Substitutions in a minibinder designed against a Verrucomicrobiota response regulatory domain-containing protein

The target was a response regulatory domain-containing protein from Verrucomicrobiota, possibly represented here by a single domain.

Target sequence: MIQGNPTVSAPVKDAILLVDDEVPILEMYRSALSPHFEVSTASSVKDAQALLHTRSYKVVVADHMMPGGNGLSFLVRAREEYPGMARLLLTGYMKPEMMLRAVNEAAVFRYLLKPVPLADFIGAVKEAAKSVAN

Starting minibinder sequence: PTAEEELFEILRDWMREYVETSAPHLPDPGEKPRLKRGYFKVMTRLMTRQFLAARGRTDPAEADRVHRRLGPRLDAAVSEILRDVLG

Predicted structure:
Amino acid sequence: MIQGNPTVSAPVKDAILLVDDEVPILEMYRSALSPHFEVSTASSVKDAQALLHTRSYKVVVADHMMPGGNGLSFLVRAREEYPGMARLLLTGYMKPEMMLRAVNEAAVFRYLLKPVPLADFIGAVKEAAKSVAN
Amino acid sequence: PTAEEELFEILRDWMREYVETSAPHLPDPGEKPRLKRGYFKVMTRLMTRQFLAARGRTDPAEADRVHRRLGPRLDAAVSEILRDVLG
């Protein structure tokens, strides 16, 4: 059968994982990011963990306030298990102790308070992706 | 003006500014109308919780009742804003 000719492939988009229990948030952010990235979404910590086991992501964005799982604790574990992946925390409420954990334990690249303008969100994800070595 | 009326004004003003500043990144006016409506419903619900929590009222069920009461006015505001800003 045909031996493969080298082909000029489309640029490989960096893979981004979005974790938030609100589907409308996931869909809006995916729509905004999809011109720039390959976007996967998870509506729970459990589903996010399953996706992380199946492929690599350059950036993960997680909401802190999710049923069945603490997003910040998820990011702390993600730092340990996937240290080459940049982590963003996106939340509707930020207490001082949560901010300290995001910096000290999860080493997040950035945290964002909802609601966040789409341009700022896209910019933060682009900056996080650039911070990650190939 | 009541606290609930103040809240509605905050939410309406926020939605307009959000659409104006995010317009290049939003789906075109005829595309994904459910996505834009769903997003604003979730965010105004979040902002309602924030508004009440700032005033010592942290019961999520109370916040959901307040947000639900504002729902028809918020839906009308979303439609007007999307038409005015995005065409």

All structures and effects on binding described here were computed predictions, and none was measured.

(1) His25Phe left the modelled interaction essentially unchanged. In the binder's first helix, His25 lay against target Leu118, Ala119 and Ile122, and phenylalanine covered the same residues. This nonpolar patch appeared to accept either ring. The starting design remained the incumbent, the best design so far.

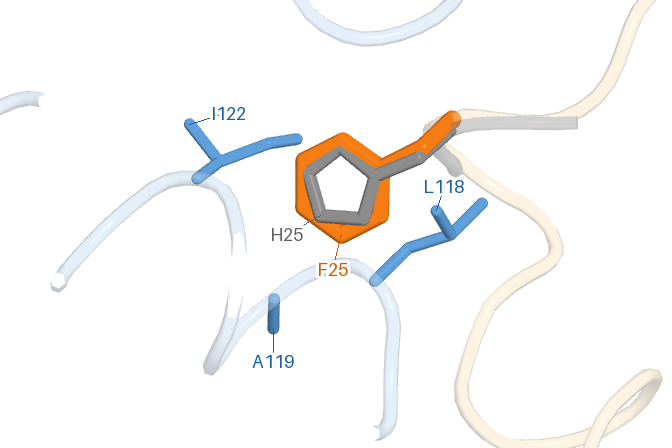
His25Phe beside target Leu118, Ala119 and Ile122, with the old side chain in gray, the new one in orange and target residues in blue. Throughout, dashed lines are the polar contacts of just the one model drawn; the text goes by what most predictions agree on, which may be fewer bonds.

(2) Trp14Phe combined with His25Phe greatly underperformed the incumbent in silico. Both first-helix positions kept their partners, with Phe14 on target Pro115 and Phe25 on target Leu118, Ala119 and Ile122, so the contacts did not explain the decline. Since His25Phe alone had been neutral, the smaller ring at position 14, by itself or in combination, was the likelier cause.

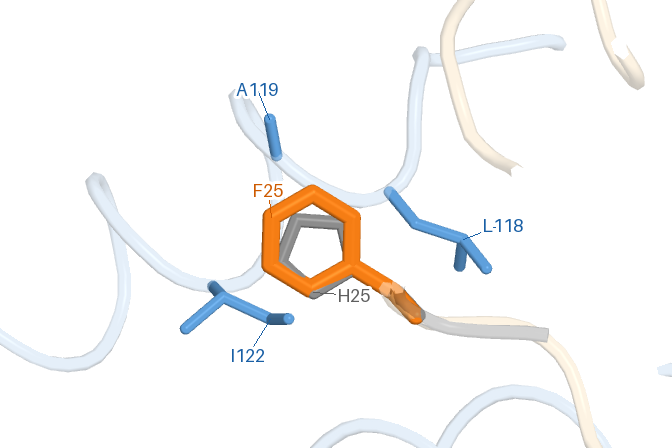
The His25Phe site of the double variant, with target Leu118, Ala119 and Ile122.

(3) Leu26Gln with Pro27Thr was strongly disfavored by the calculation, and the binder could not be placed reliably. In the incumbent's loop after the first helix, Leu26 rested on target Met28 and Leu118, while Pro27 grazed target Ser31. A polar amide may have suited that hydrophobic site poorly, or losing proline may have loosened the loop.

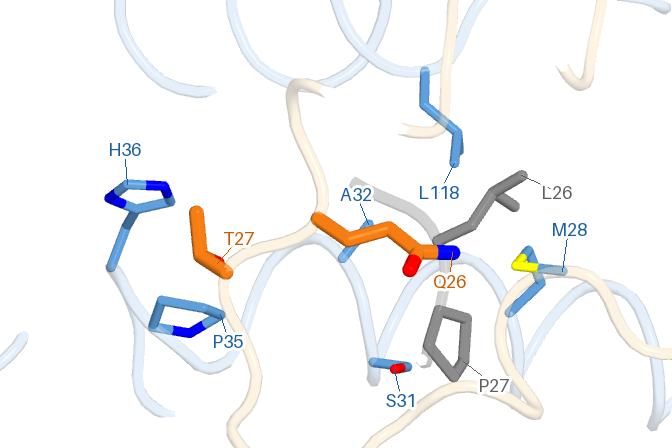
Leu26Gln and Pro27Thr laid onto the earlier design's pose, near target Met28, Ser31, Ala32 and Leu118.

(4) The variant carrying Tyr39Arg and Leu46Tyr was predicted to bind much worse, and no dependable complex emerged. In the binder's second helix, Tyr39 had lain against target Ile25, Met28 and Tyr29, and Leu46 against target Gly92 and Lys114. Either a charge among hydrophobic side chains or a bulky ring close to the target backbone could have been responsible.

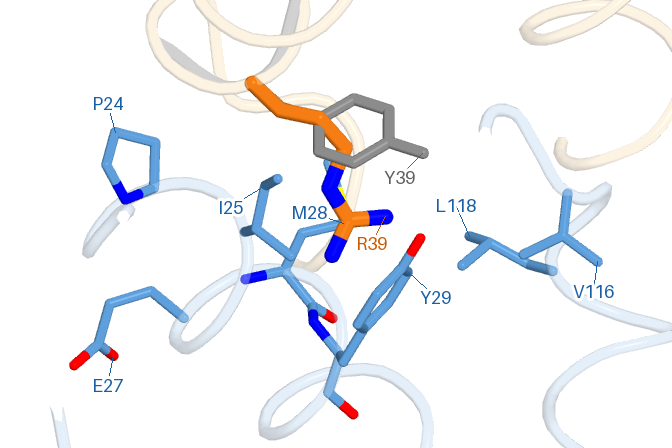
Tyr39Arg laid onto the earlier design's pose, near target Ile25, Met28 and Tyr29.

(5) Lys32Ala and Leu35Phe together performed about as well as the incumbent in silico and were not retained. In the second helix, Ala32 gave up the lysine's marginal contact with target Ser31, and Phe35 kept the leucine's contact with target Glu27 but not with Met28. Binder Pro27 settled against Ser31. These small exchanges suggested a tolerant edge of the interface.

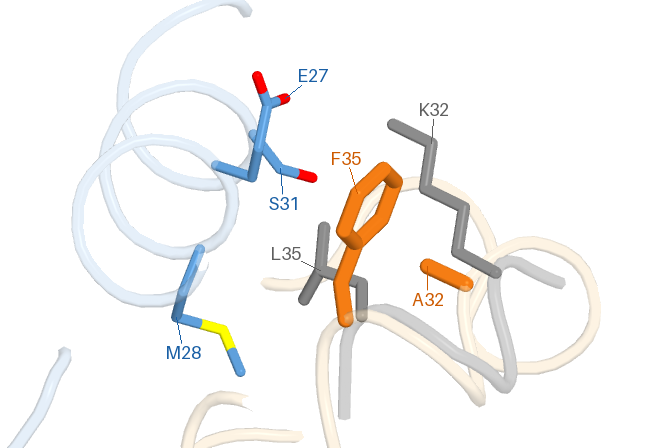
Leu35Phe and Lys32Ala, with target Glu27, Met28 and Ser31.

(6) With Trp14Phe alone, the modelled interaction got weaker. Phenylalanine still met target Pro115, as tryptophan had. Proline rings pack well on aromatic faces, and the broader indole probably covered this one better. The result supported a role for this substitution in the decline of variant 2.

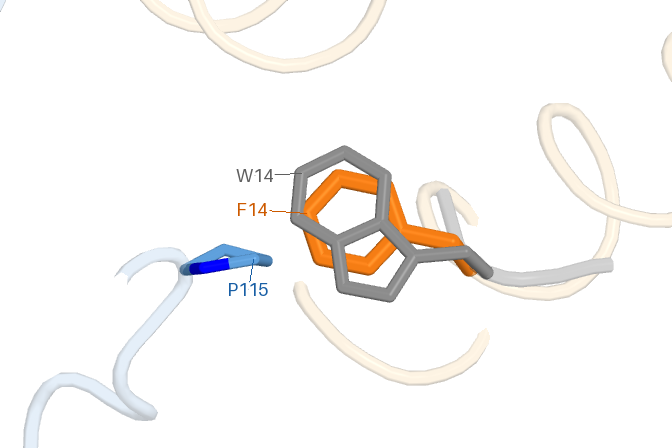
Trp14Phe next to target Pro115.

(7) Val42His was heavily disfavored by the calculation. Val42, in the second helix, had fitted against target Glu22, Pro24 and Ile25, whereas histidine touched only Glu22. The salt bridge from binder Arg45 to Glu22 also disappeared, as did the hydrogen bond from binder Gln50 to the backbone of target Lys114. The larger, more polar ring apparently disturbed the seating of the helix.

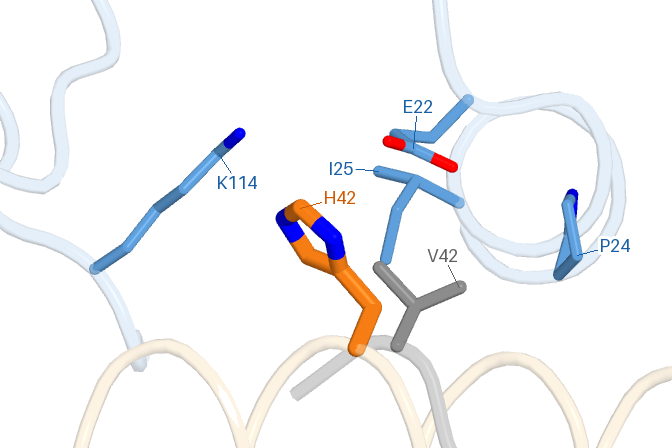
Val42His, with target Glu22, Pro24, Ile25 and Lys114.

(8) Ser22Asn with Pro29Glu outperformed the incumbent in silico, and both substitutions were carried forward. Ser22, in the first helix, had only rested against target Leu118. Asn22 kept that contact, reached target Pro117 and formed a hydrogen bond to the Leu118 backbone. Binder position 29, in the second helix, had no persistent target contact before or after. Binder Pro27 and Lys36 gained contact with target Met28, while Leu35 lost it. The new hydrogen bond was a plausible source of the gain, but an indirect effect of Pro29Glu could not be excluded.

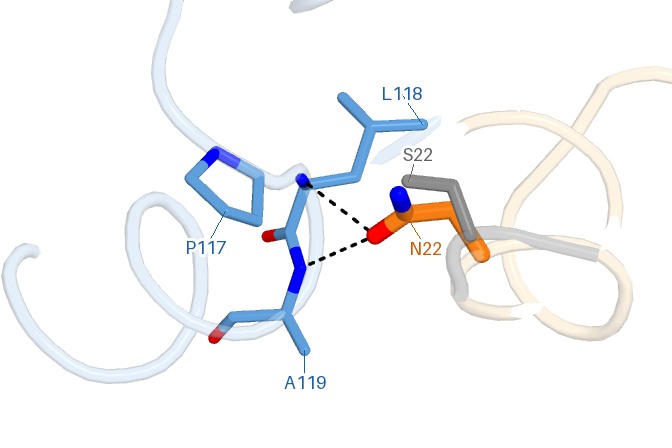
Ser22Asn, with target Pro117, Leu118 and Ala119.

(9) Asn22Met made the modelled interaction much weaker than that of the new incumbent. Methionine, which has no amide, touched only target Pro117 and lost the hydrogen bond to Leu118. Binder Trp14 left target Pro115, and binder Tyr18 lost both its contact with Leu118 and a hydrogen bond to the target Val116 backbone. Pro27 and Leu35 of the binder gained contacts, but these apparently could not offset the disturbance along the first helix.

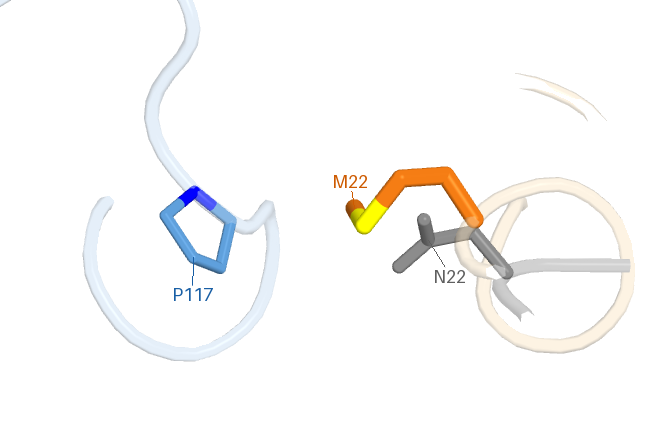
Asn22Met beside target Pro117, with the old binder laid onto the new pose.

(10) Val42Lys was predicted to bind far worse, and its position on the target was uncertain. Although target Glu22 offered an opposite charge nearby, lysine had to replace a compact side chain that also lay against target Pro24 and Ile25. Like histidine, it was probably too large and polar for the site.

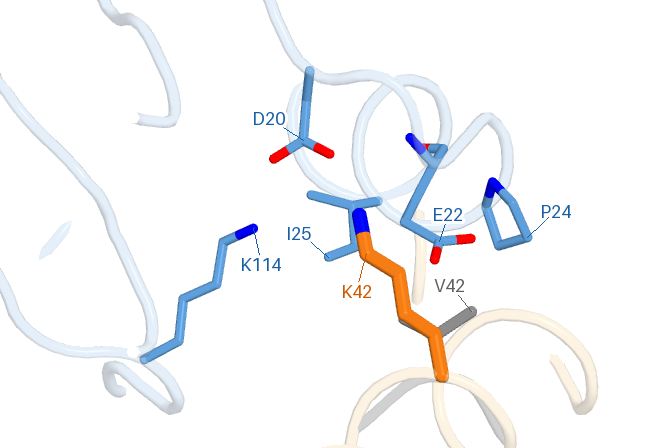
Val42Lys laid onto the earlier design's pose, near target Asp20, Glu22, Pro24 and Ile25.

(11) The calculation strongly disfavored Lys36Glu together with Arg45Tyr, yielding no reliable binding arrangement. In the incumbent's second helix, Lys36 lay on target Met28 and Arg45 formed a salt bridge with target Glu22. Tyrosine could not supply that charge pairing, and glutamate offered methionine less hydrocarbon than lysine did. Either loss may have contributed.

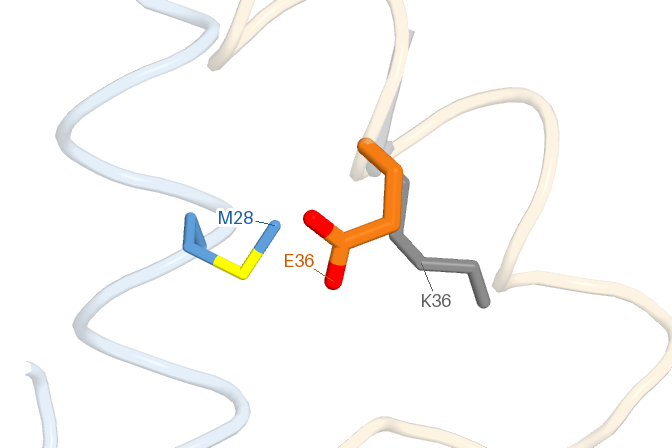
Lys36Glu laid onto the earlier design's pose, beside target Met28.

(12) Trp14Phe and His25Phe, now made in the design carrying Asn22 and Glu29, underperformed the incumbent in silico. Phe14 again met target Pro115, and Phe25 met target Leu118, Ala119 and Ile122, but binder Asn22 lost contact with target Pro117. The decline agreed with the earlier preference for tryptophan at position 14.

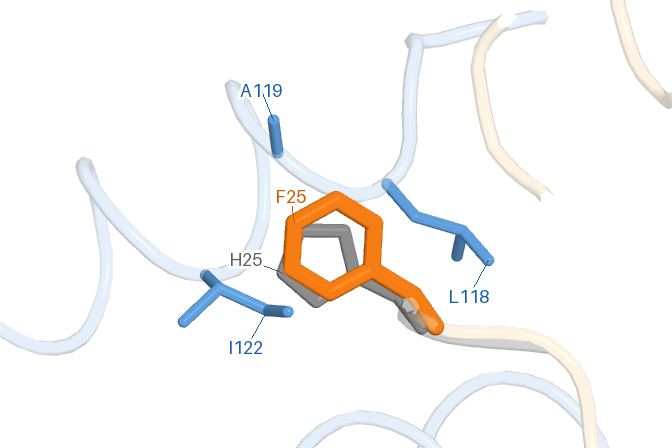
The His25Phe site in this background, with target Leu118, Ala119 and Ile122.

(13) The modelled interaction became much weaker with Arg45His. The salt bridge to target Glu22 vanished, and histidine made no lasting target contact, although binder Leu35 regained target Met28. Being shorter and mostly uncharged, histidine was presumably unable to stand in for arginine. This single substitution pointed to the charge pair as an important part of the interface.

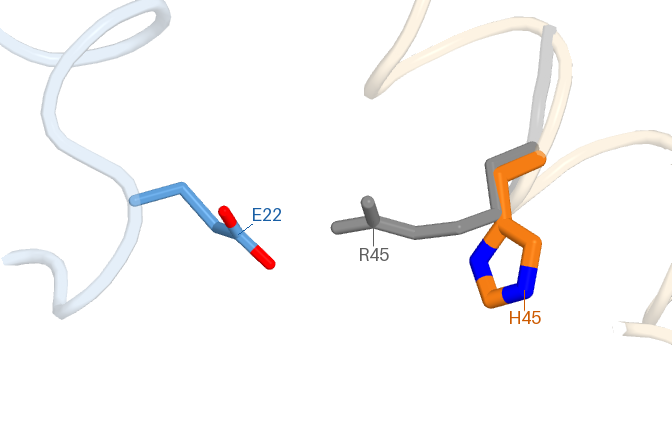
Arg45His near target Glu22.

(14) Asn22Tyr performed far below the incumbent in silico, and the model found no convincing placement for it. Asparagine had fitted against target Pro117 and Leu118 while bonding to the Leu118 backbone. Taken with the methionine result, this suggested little room for a large side chain there and a preference for a short polar one.

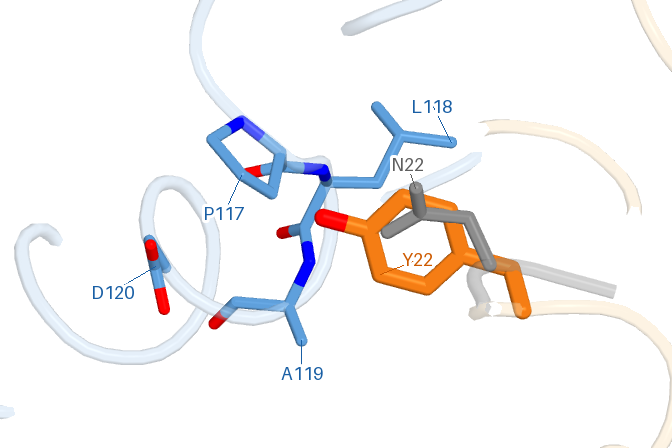
Asn22Tyr laid onto the earlier design's pose, near target Pro117, Leu118, Ala119 and Asp120.

(15) Gly38His paired with Gln50Met was predicted to bind much worse. In the second helix, His38 pressed on target Pro24, which glycine had only brushed. Met50 remained in faint contact with target Gly92 and Lys114 but lacked the glutamine's hydrogen bonds to their backbones. Binder Leu35 gained target Pro24 and Met28, while binder Tyr39 lost target Tyr29. The missing hydrogen bonds, crowding at position 38, or both could have accounted for the result.

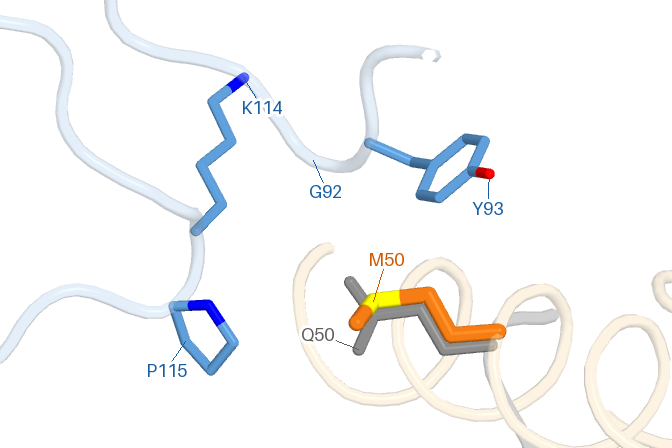
Gln50Met, with target Gly92, Tyr93, Lys114 and Pro115.

(16) Tyr39Trp was strongly disfavored by the calculation. Tyrosine had spanned target Ile25, Met28 and Tyr29, but tryptophan retained only Met28. Binder Tyr18 gained a hydrogen bond to the target Leu118 backbone and binder Leu35 reached Met28, without rescuing the variant. The wider indole probably could not settle where the tyrosine ring had fitted.

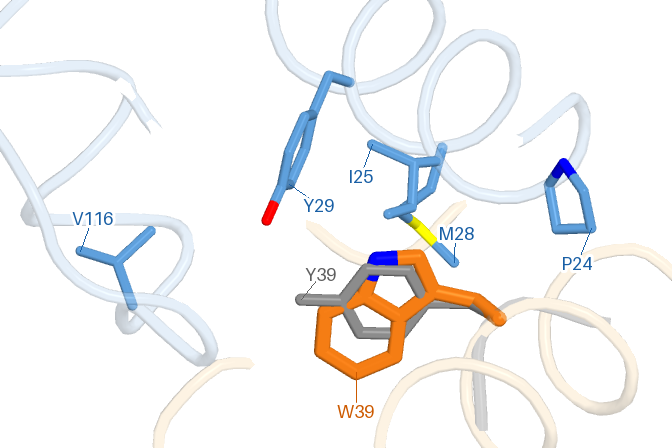
Tyr39Trp, with target Pro24, Ile25, Met28, Tyr29 and Val116.

(17) Tyr39Ile also greatly weakened the modelled interaction. Isoleucine touched target Pro24 and Met28 but missed Ile25 and Tyr29. Binder Leu35 gained Pro24, while binder Asn22, His25 and Leu26 lost target Pro117, Ala119 and Met28, respectively. With both a larger and a smaller hydrophobic residue disfavored, the site appeared to depend on tyrosine's shape and reach, and perhaps its hydroxyl.

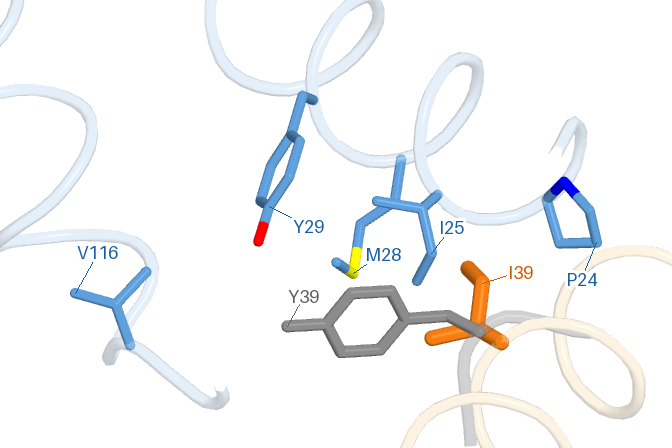
Tyr39Ile, with target Pro24, Ile25, Met28, Tyr29 and Val116.

(18) Lys36Phe was predicted to bind better and became the incumbent. Like lysine, phenylalanine lay on target Met28, but an aromatic face probably suited the sulfur-containing side chain better than a flexible, charged one. In the binder loop, Leu26 gained target Ser31 and Ala32, and Pro27 shifted from Met28 to target Pro35. Binder Tyr18 lost contact with target Leu118, as did binder Asn22 with target Pro117. The improvement may thus have reflected loop repacking as well as the ring itself.

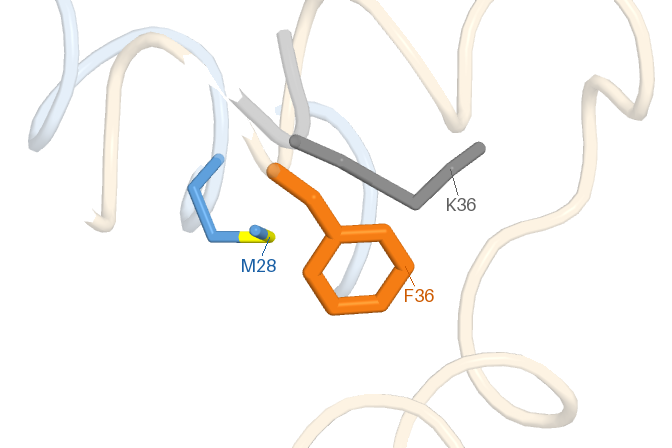
Lys36Phe against target Met28.

(19) Pro27Tyr with Gln50Tyr underperformed the new incumbent in silico. Tyr27 preserved the loop's contact with target Pro35. Tyr50 lay against target Gly92 and formed hydrogen bonds to the backbones of Gly92 and Tyr93, where glutamine had bonded to Gly92 and Lys114. Binder Tyr39 also lost a hydrogen bond to target Tyr29. The altered bonding or a less rigid loop may have been at fault, but the two substitutions were not separated.

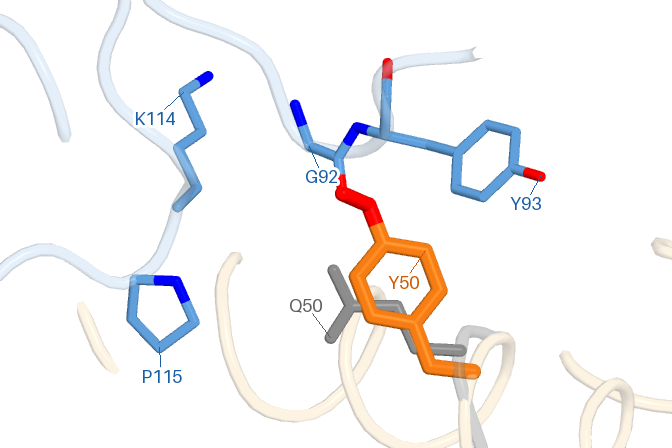
Gln50Tyr, with target Gly92, Tyr93, Lys114 and Pro115.

The best design overall was variant 18, which carried Ser22Asn, Pro29Glu and Lys36Phe. It was predicted to bind far better than the starting design, and its interface was modelled with confidence.

Final minibinder sequence: PTAEEELFEILRDWMREYVETNAPHLPDEGEKPRLFRGYFKVMTRLMTRQFLAARGRTDPAEADRVHRRLGPRLDAAVSEILRDVLG

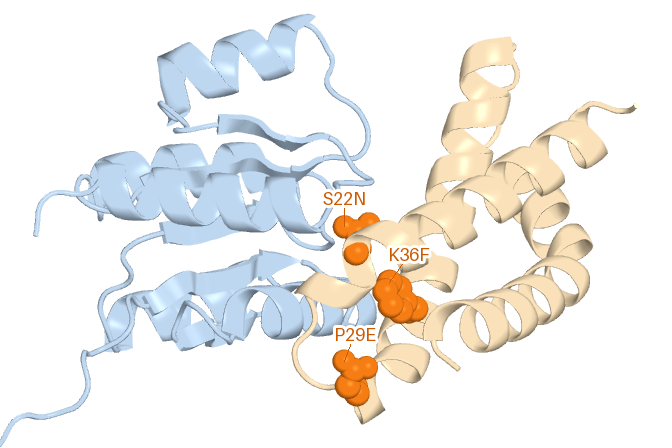
The final complex, with the target in pale blue, the binder in pale orange and the side chains that differ from the start as orange spheres.

On this target, the predictions favored close-fitting nonpolar contacts supported by specific polar bonds. Along the binder's first helix, they favored tryptophan at position 14 over target Pro115 and a short polar residue at 22, with asparagine bonding to the target Leu118 backbone. Histidine and phenylalanine served about equally at 25, against target Leu118, Ala119 and Ile122. Along the second helix, they favored phenylalanine at 36 on target Met28, tyrosine at 39 against target Ile25, Met28 and Tyr29, compact valine at 42 beside target Pro24 and Ile25, and arginine at 45 paired with target Glu22.

Evidence was less direct for binder Leu26, Pro27, Gly38, Leu46 and Gln50, which were changed only in pairs. All those pairs were disfavored, so the cautious choice would be to keep these residues, including the hydrophobic Leu26 on target Met28 and Leu118 and the Gln50 amide on the backbone of target Gly92 and Lys114. Binder Tyr18, Arg34, Met43 and Met47 also contacted the target but were never varied.

The predictions argued against a smaller ring at binder position 14, large side chains at 22, larger polar or charged ones at 42, replacement of Tyr39 even by other hydrophobic residues, and loss of the salt bridge at 45.